Engineer: The target's only tryptophan sits on a helix in the binding site, near a loop rich in serines. The protein is 2'-deoxynucleoside 5'-phosphate N-hydrolase 1 from Patescibacteria bacterium, possibly just one domain of it, and the binder is an 89-residue minibinder.

Target: MKIFVTHSSDIDVKTDLYDPIRNSDFNAQHEIKLPQEFGKETITKEMIQSQDLIIAESSMPSTGSGIELGWADMYGVPIVNIYKKGSKSSSSMRYVTDVHIEYIDTEDMITKLRDYINNHIIM

Starting binder: SVEERLRELLDAALTDGAAAQAVAIMWARAVGDPAYEFTEEEARRVDSFLDFIDRRRRFGEGSDADFERAYAEVRPILVRAYAQWEAER

Predicted structure:
């Protein structure tokens, strides 16, 4: 699957999001786009439209991720919301998805992402 | 009214990142939908307004009077987009 990961652009997510995904056992089985992995990149609505799944990390909501989510919703690209327990989860996520996954730490996040992806590969 | 609910969301967006995200979701969905044509000029005006909202929220830039003037420039555009988005939900 082609998977795009959205998050706040104002946070260094390398340790807590990118590295765990790249080290996961599902990383090599999918084309996972991590938009800030190799520096700033302009994200277009055509890029979002081409994805099979959006993983939205919403522990710190932002206007930039909101644009990408609005495009995904318009194009009918499935969105899964993930957020850390204790964060102020964005209530706006209910406008774009019914799938909301709370995680307690990085290991739990990867476990829950793997389980979700494996159960929805044959959609 | 539709505009009253939009104004409440915009007021919240000046201090709350989740509300600001909701505004961005609403607009991105409207401008991405081929059934609802917005002109390039309308899109530029709303993009400028969203940037103003974001800078006001993050950095305190501008005044309440500046906000009202900026909103007046995009009011019919945003009311139309918000009404459509709200009706779909």
């Amino acid at each position: 699957m082609k998977i795009f990961v959205t998050h706040s652009s104002d946070i260094d997510v390398k340790t807590d999001l990118y590295d765990p995904i790249r080290n996961s056992d599902f990383n090599a089985q999918h084309e996972i786009k991590l938009p800030q992995e190799f520096g700033k990149e302009t994200i277009t609505k055509e890029m979002i439209q081409s994805q099979d799944l959006i993983i939205a990390e919403s522990s710190m909501p932002s206007t930039g991720s909101g644009i990408e989510l609005g495009w995904a919703d318009m194009y009918g690209v499935p969105i899964v919301n993930i957020y850390k327990k204790g964060s102020k989860s964005s209530s706006s996520m209910r406008y774009v998805t019914d799938v909301h996954i709370e995680y307690i730490d990085t290991e739990d996040m990867i476990t829950k992402l793997r389980d979700y992806i494996n159960n929805h590969i044959i959609m | 009214s539709v505009e009253e609910r939009l104004r409440e969301l915009l007021d919240a967006a000046l201090t709350d990142g989740a509300a600001a995200q909701a505004v961005a979701i609403m607009w991105a969905r409207a401008v991405g939908d081929p059934a609802y044509e917005f002109t390039e000029e309308e899109a530029r005006r709303v993009d400028s307004f969203l940037d103003f909202i974001d800078r006001r929220r993050r950095f305190g830039e501008g005044s309440d009077a500046d906000f009202e003037r900026a909103y007046a420039e995009v009011r019919p555009i945003l009311v139309r987009a918000y009404a459509q988005w709200e009706a779909e939900r």

Analyst: That tryptophan is W71, and the binder's second helix lies along the target helix that carries it. All structures and binding outcomes here come from computation, with nothing measured. Swaps are always in the binder, the residues they touch are the target's, and each variant is compared with the reference, the best design so far.

Engineer: R58, on the binder's third helix, forms a salt bridge with target D10. What does R58→H do?

Analyst: Predicted affinity is about the same, so the starting design remains the reference. Histidine hydrogen-bonds to D10, which suggests a neutral polar partner can stand in for the charge.

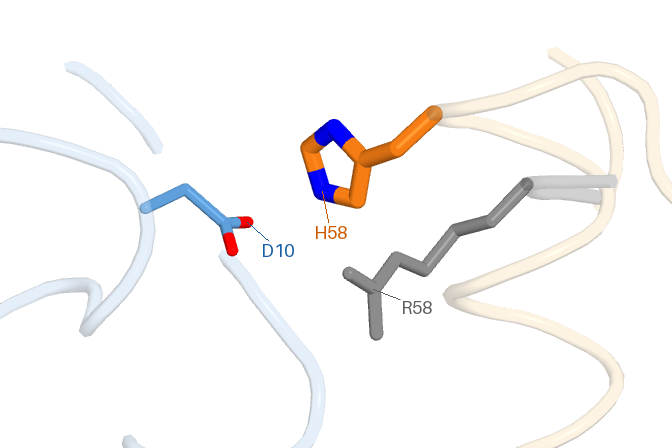
R58→H beside target D10, with the old side chain gray, the new one orange and target residues blue, as in every close-up. Each close-up shows one of several predicted models, with close polar atoms joined by dashes; the discussion ignores those that don't recur across predictions.

Engineer: A18, on the second helix, rests against target S90. What about A18→D?

Analyst: Predicted affinity is higher, and this becomes the reference. The aspartate hydrogen-bonds to S90, S91 and S92, including the backbone of the latter two, and packs on P61. Hydroxyls and backbone NH groups probably make a good cradle for a carboxylate.

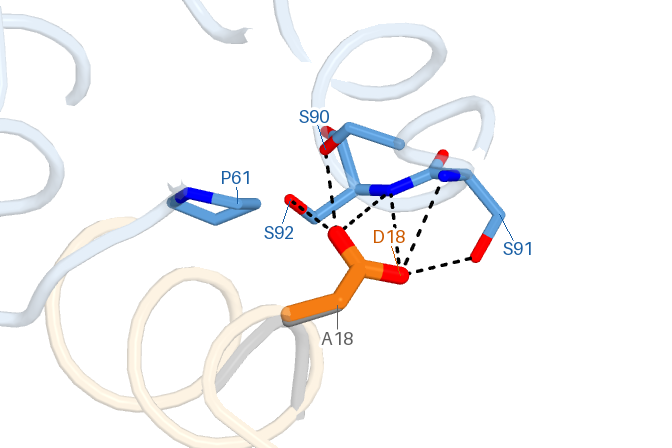
A18→D with target P61, S90, S91 and S92.

Engineer: On the same helix, G17 grazes P61 and S62, A22 touches Y95, and A28 lies against I67, G70 and W71. How do G17→N, A22→L and A28→V fare together?

Analyst: They give higher predicted affinity and are all carried forward. N17 packs on P61, L22 reaches S92 as well as Y95, and V28 keeps alanine's partners. Added packing may help, but no single swap can take the credit.

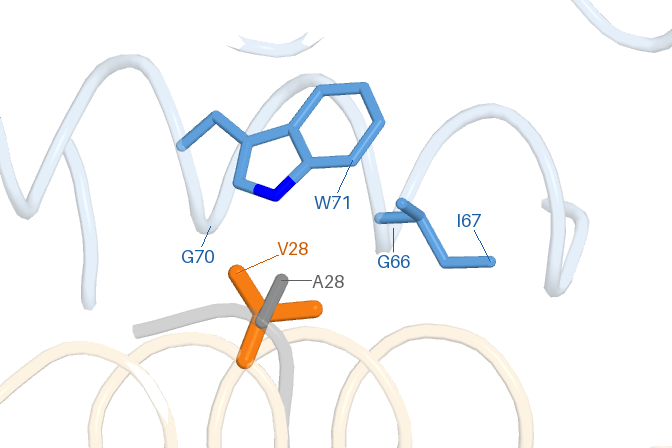
A28→V with target G66, I67, G70 and W71.

Engineer: D18 is hydrogen-bonded to the target's serines. What happens with D18→N?

Analyst: Predicted affinity is lower, so D18 stays. Asparagine keeps hydrogen bonds to the same serines but loses packing on P61 and S92. Since the shapes are so similar, the negative charge probably matters.

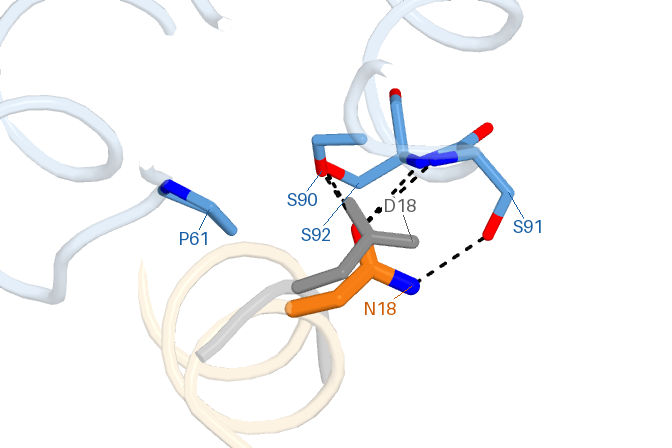
D18→N with target P61, S90, S91 and S92.

Engineer: Take D18→M, A24→N and R29→F together. D18 holds the serines, A24 sits against T63, G66 and I67, and R29 pairs with D73 and touches M74.

Analyst: Predicted affinity is far lower, and the variant is dropped. It has no reliably modelled placement, so there are no contacts to read. Lost charges or crowding at position 24 could be responsible.

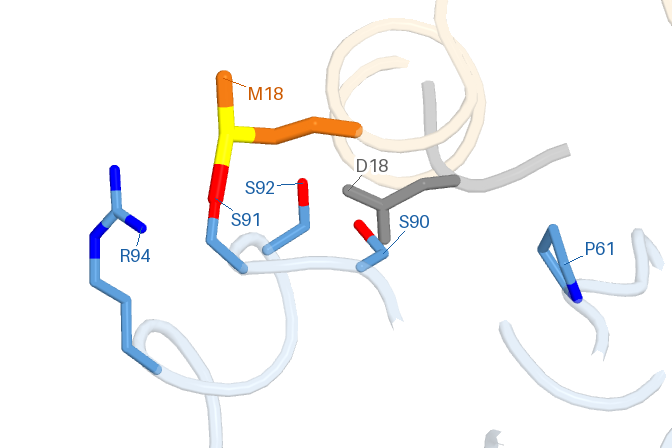
D18→M with target P61, S90, S91, S92 and R94.

Engineer: V28 packs against I67, G70 and W71. What comes of V28→G?

Analyst: The reference moves to this variant, whose predicted affinity is higher. Glycine only brushes those residues, while binder R29 gains contact with G70 and a hydrogen bond to the D73 backbone. Glycine usually costs helix stability, but here it may let the helices settle closer.

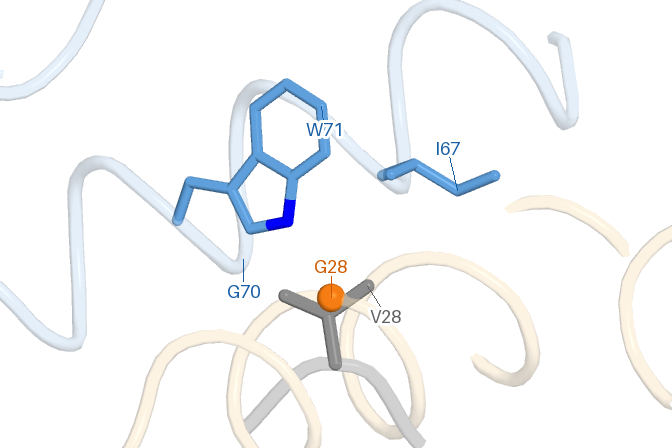
V28→G with target I67, G70 and W71.

Engineer: What about D18→A, G28→A and E86→L? D18 bonds to the serines, G28 skims the target helix, and E86, on the fourth helix, has no lasting contact.

Analyst: The combination has lower predicted affinity and is set aside. A18 touches P61 and S90 without hydrogen bonds, A28 packs on I67 and G70, and L86 makes no lasting contact either. Losing the aspartate is a plausible cause, given the earlier swaps there, though the others may contribute.

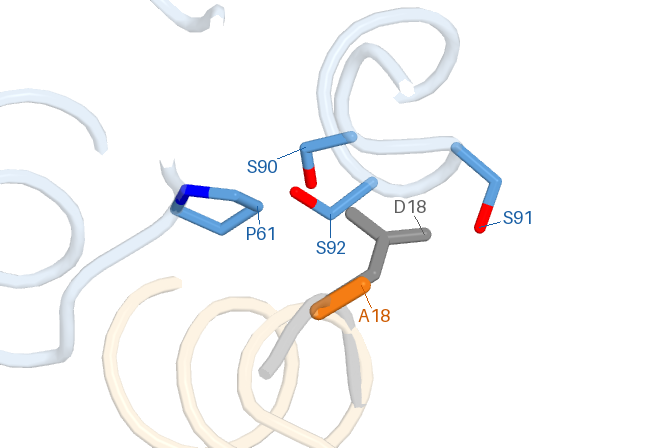
D18→A with target P61, S90, S91 and S92.

Engineer: Binder Q21 packs on P61 and S62, and hydrogen-bonds to S65, S90, S92 and the S62 backbone. And Q21→E?

Analyst: Predicted affinity comes out lower, and the reference keeps Q21. Glutamate retains only the bonds to S90 and S92, while binder D18 loses S92. In this setting, neighbouring carboxylates may compete for the same serine.

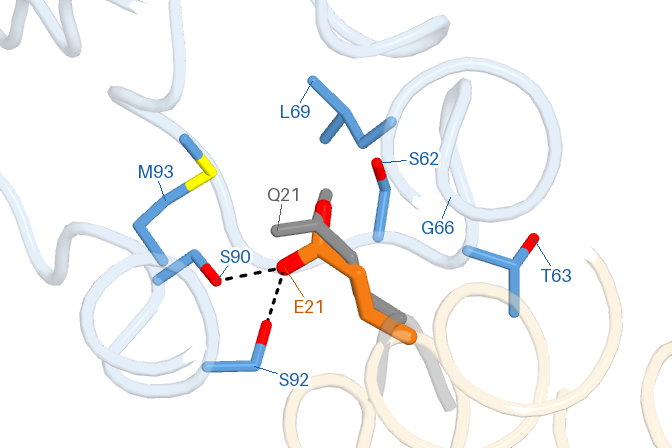
Q21→E with target S62, T63, G66, L69, S90, S92 and M93.

Engineer: A24 lies against T63, G66 and I67. How does A24→V do?

Analyst: Much lower predicted affinity leaves alanine in place. Valine touches the same residues, but binder Q21 loses P61 and its bonds to S62 and S65. The branched side chain probably props the helices apart.

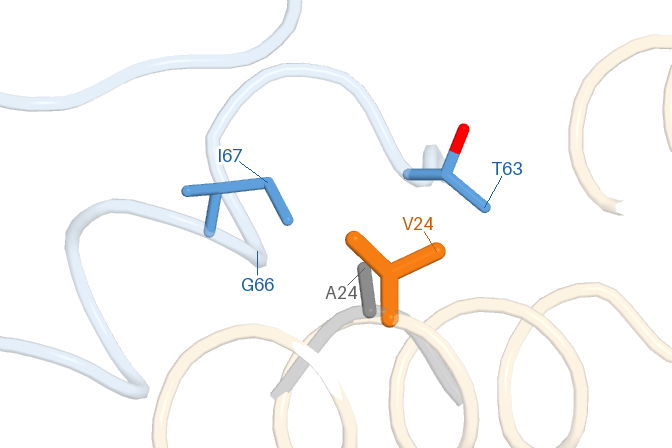
A24→V with target T63, G66 and I67.

Engineer: E88, near the binder's end, grazes M74. What does E88→R change?

Analyst: Predicted affinity is essentially level, and the reference stands. Arginine merely brushes Y95, so charge seems to matter little at this edge.

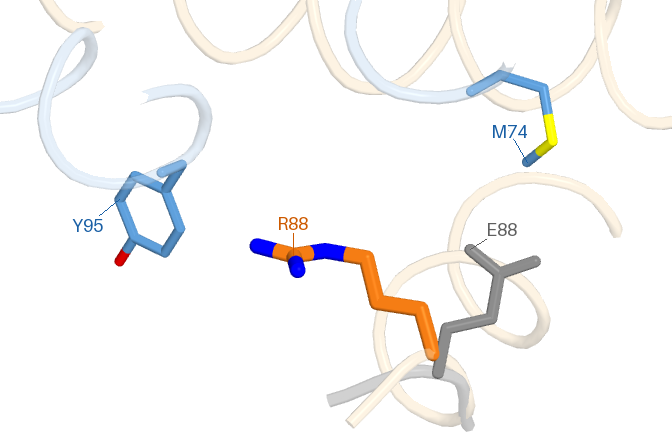
E88→R with target M74 and Y95.

Engineer: G28 has only faint contact with I67, G70 and W71. What about G28→D?

Analyst: With it, predicted affinity is far lower, so glycine remains. No dependable binding arrangement emerges. A charge pushed against this tight, largely nonpolar patch would probably be hard to accommodate.

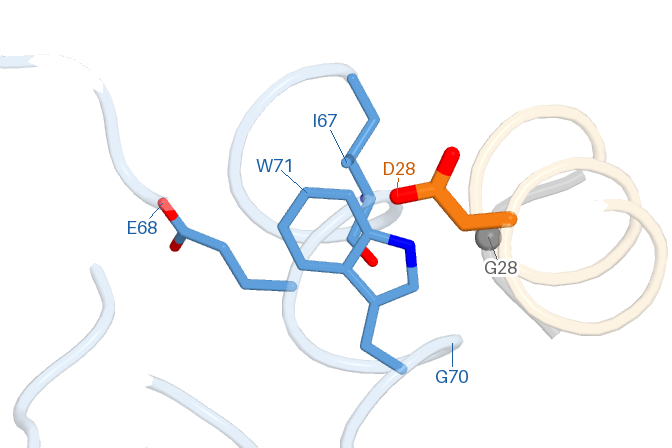
G28→D with target I67, E68, G70 and W71.

Engineer: V31, further along the second helix, hydrogen-bonds to target K45 through its backbone. What follows from V31→D?

Analyst: Predicted affinity is higher, making this the reference. Aspartate keeps that bond and adds a salt bridge with K45 and a hydrogen bond to W71. Binder W27 and L50 also gain packing on I67. The carboxylate likely suits this spot because both the lysine and the indole NH can donate to it.

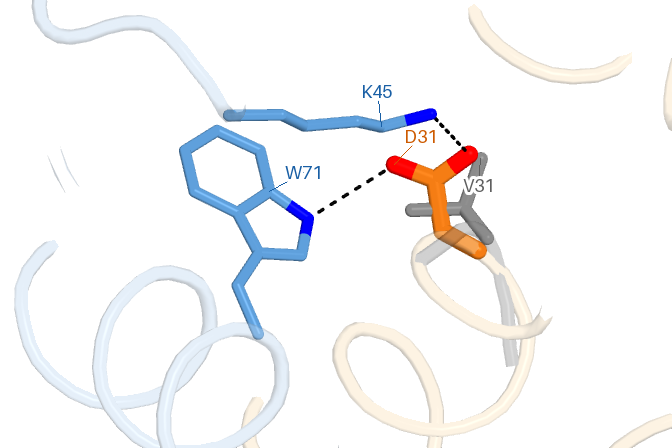
V31→D with target K45 and W71.

Engineer: D16, in a binder loop, forms a salt bridge with K88. What does D16→N give?

Analyst: There is little change in predicted affinity, and D16 is retained. Asparagine has no persistent contact, so the bridge appears dispensable, perhaps because water competes for it.

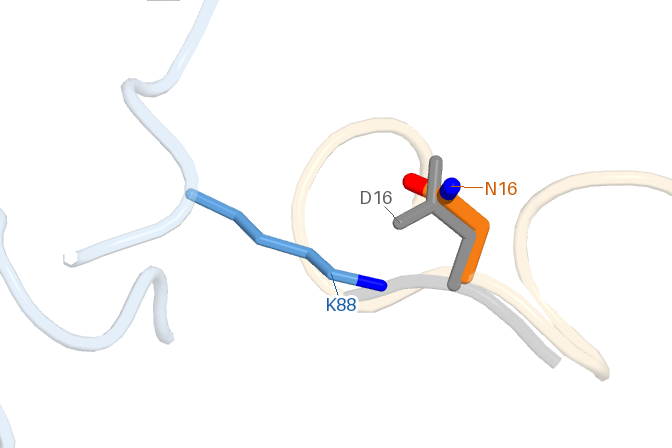
D16→N with target K88.

Engineer: R29 lies along G70, D73 and M74, with a salt bridge to D73. How about R29→I?

Analyst: Predicted affinity is much lower, and the swap is discarded. Isoleucine holds no steady contact and the binder shifts, with D18 losing its packing on S90 and Q21 its packing on P61. Arginine's reach and charge probably help position the whole helix.

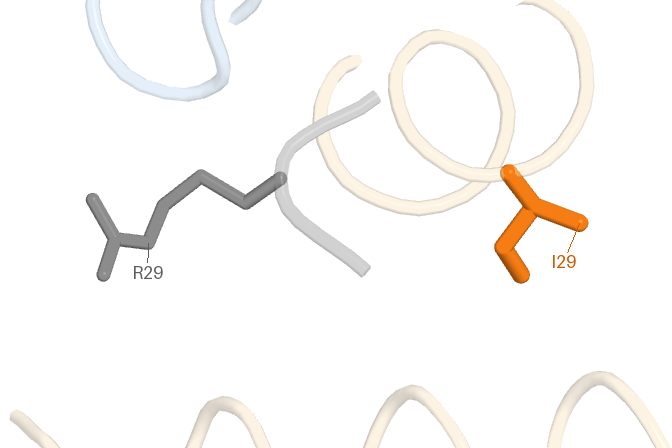
R29→I, with the previous binder overlaid on the new pose and no target residue near enough to draw.

Engineer: G28 skims I67, G70 and W71. What happens with G28→Q?

Analyst: Here predicted affinity is far lower, so the reference is unchanged. Glutamine packs on those residues and hydrogen-bonds to W71, but binder D31 loses its bonds to K45 and W27 loses I67. Its bulk seems to displace more useful contacts than it adds.

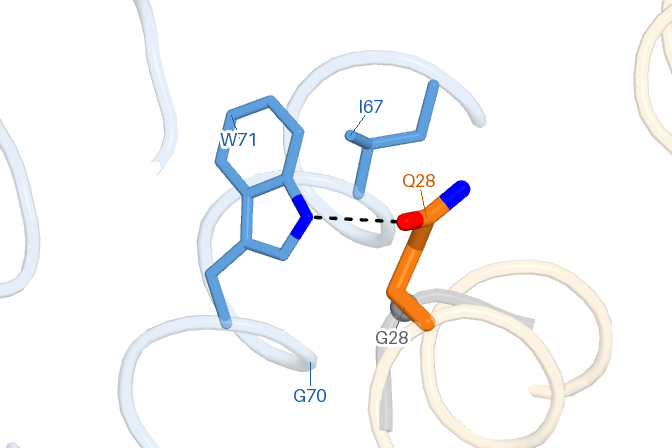
G28→Q with target I67, G70 and W71.

Engineer: Consider A20→L, Q21→E and Y36→L. A20 grazes T63, Q21 packs on P61 and bonds to S62, S65 and S92, and Y36, in a loop, has no steady contact.

Analyst: Together they give higher predicted affinity and become the reference. E21 packs on P61 and bonds to S90, S92 and the S62 backbone. Binder N17 gains a bond to the P61 backbone, while D18 loses its bonds to S92 and the S91 backbone. L20 still only grazes T63, and L36 has no steady contact. Q21→E alone lowered predicted affinity in an earlier reference, so context appears to matter, and the contacts don't explain the reversal.

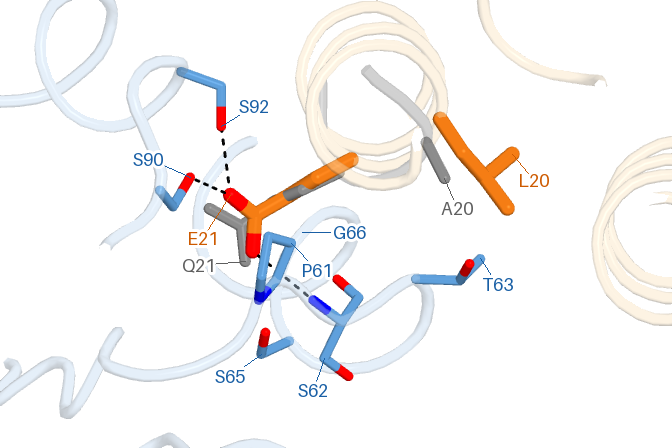
Q21→E and A20→L with target P61, S62, T63, S65, G66, S90 and S92.

Engineer: Which design is best overall?

Analyst: That one, with a confidently modelled interface and far higher predicted affinity than the start. It carries G17→N, A18→D, A20→L, Q21→E, A22→L, A28→G, V31→D and Y36→L.

Final binder: SVEERLRELLDAALTDNDALELVAIMWGRADGDPALEFTEEEARRVDSFLDFIDRRRRFGEGSDADFERAYAEVRPILVRAYAQWEAER

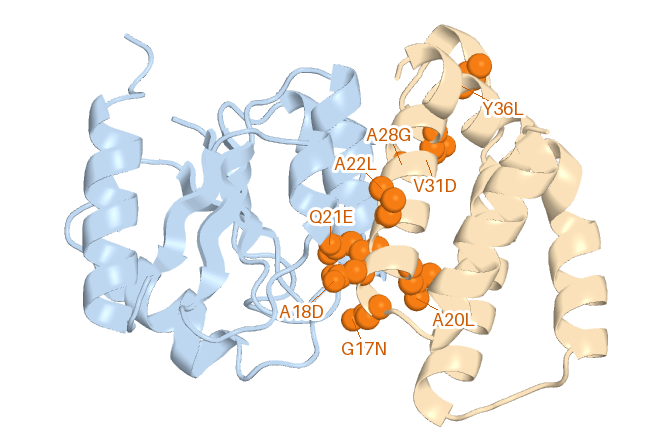
The final complex, with the target pale blue, the binder pale orange and side chains that differ from the start as orange spheres.

Engineer: What does this target want from a binder?

Analyst: The predictions favor a helix fitted closely against the target's G66 and G70, with alanine at binder position 24 and glycine at 28. Alongside them, binder L22, I25 and W27 supply nonpolar packing on Y95, V96 and I67 respectively.

They also favor a carboxylate at the target's S90 to S92. Binder D18 supplies it for most of the series, and E21 holds S90 and S92 in the final design, though its own benefit is unproven. At the other end, the favored residues are arginine at 29 for target D73 and aspartate at 31 for K45 and W71. Binder positions 16, 58 and 88 tolerate the swaps tried.

The predictions argue against branching at 24, a charged or long side chain at 28, and a shorter hydrophobic one at 29. An added contact is unlikely to help if it pushes the helix off its other partners.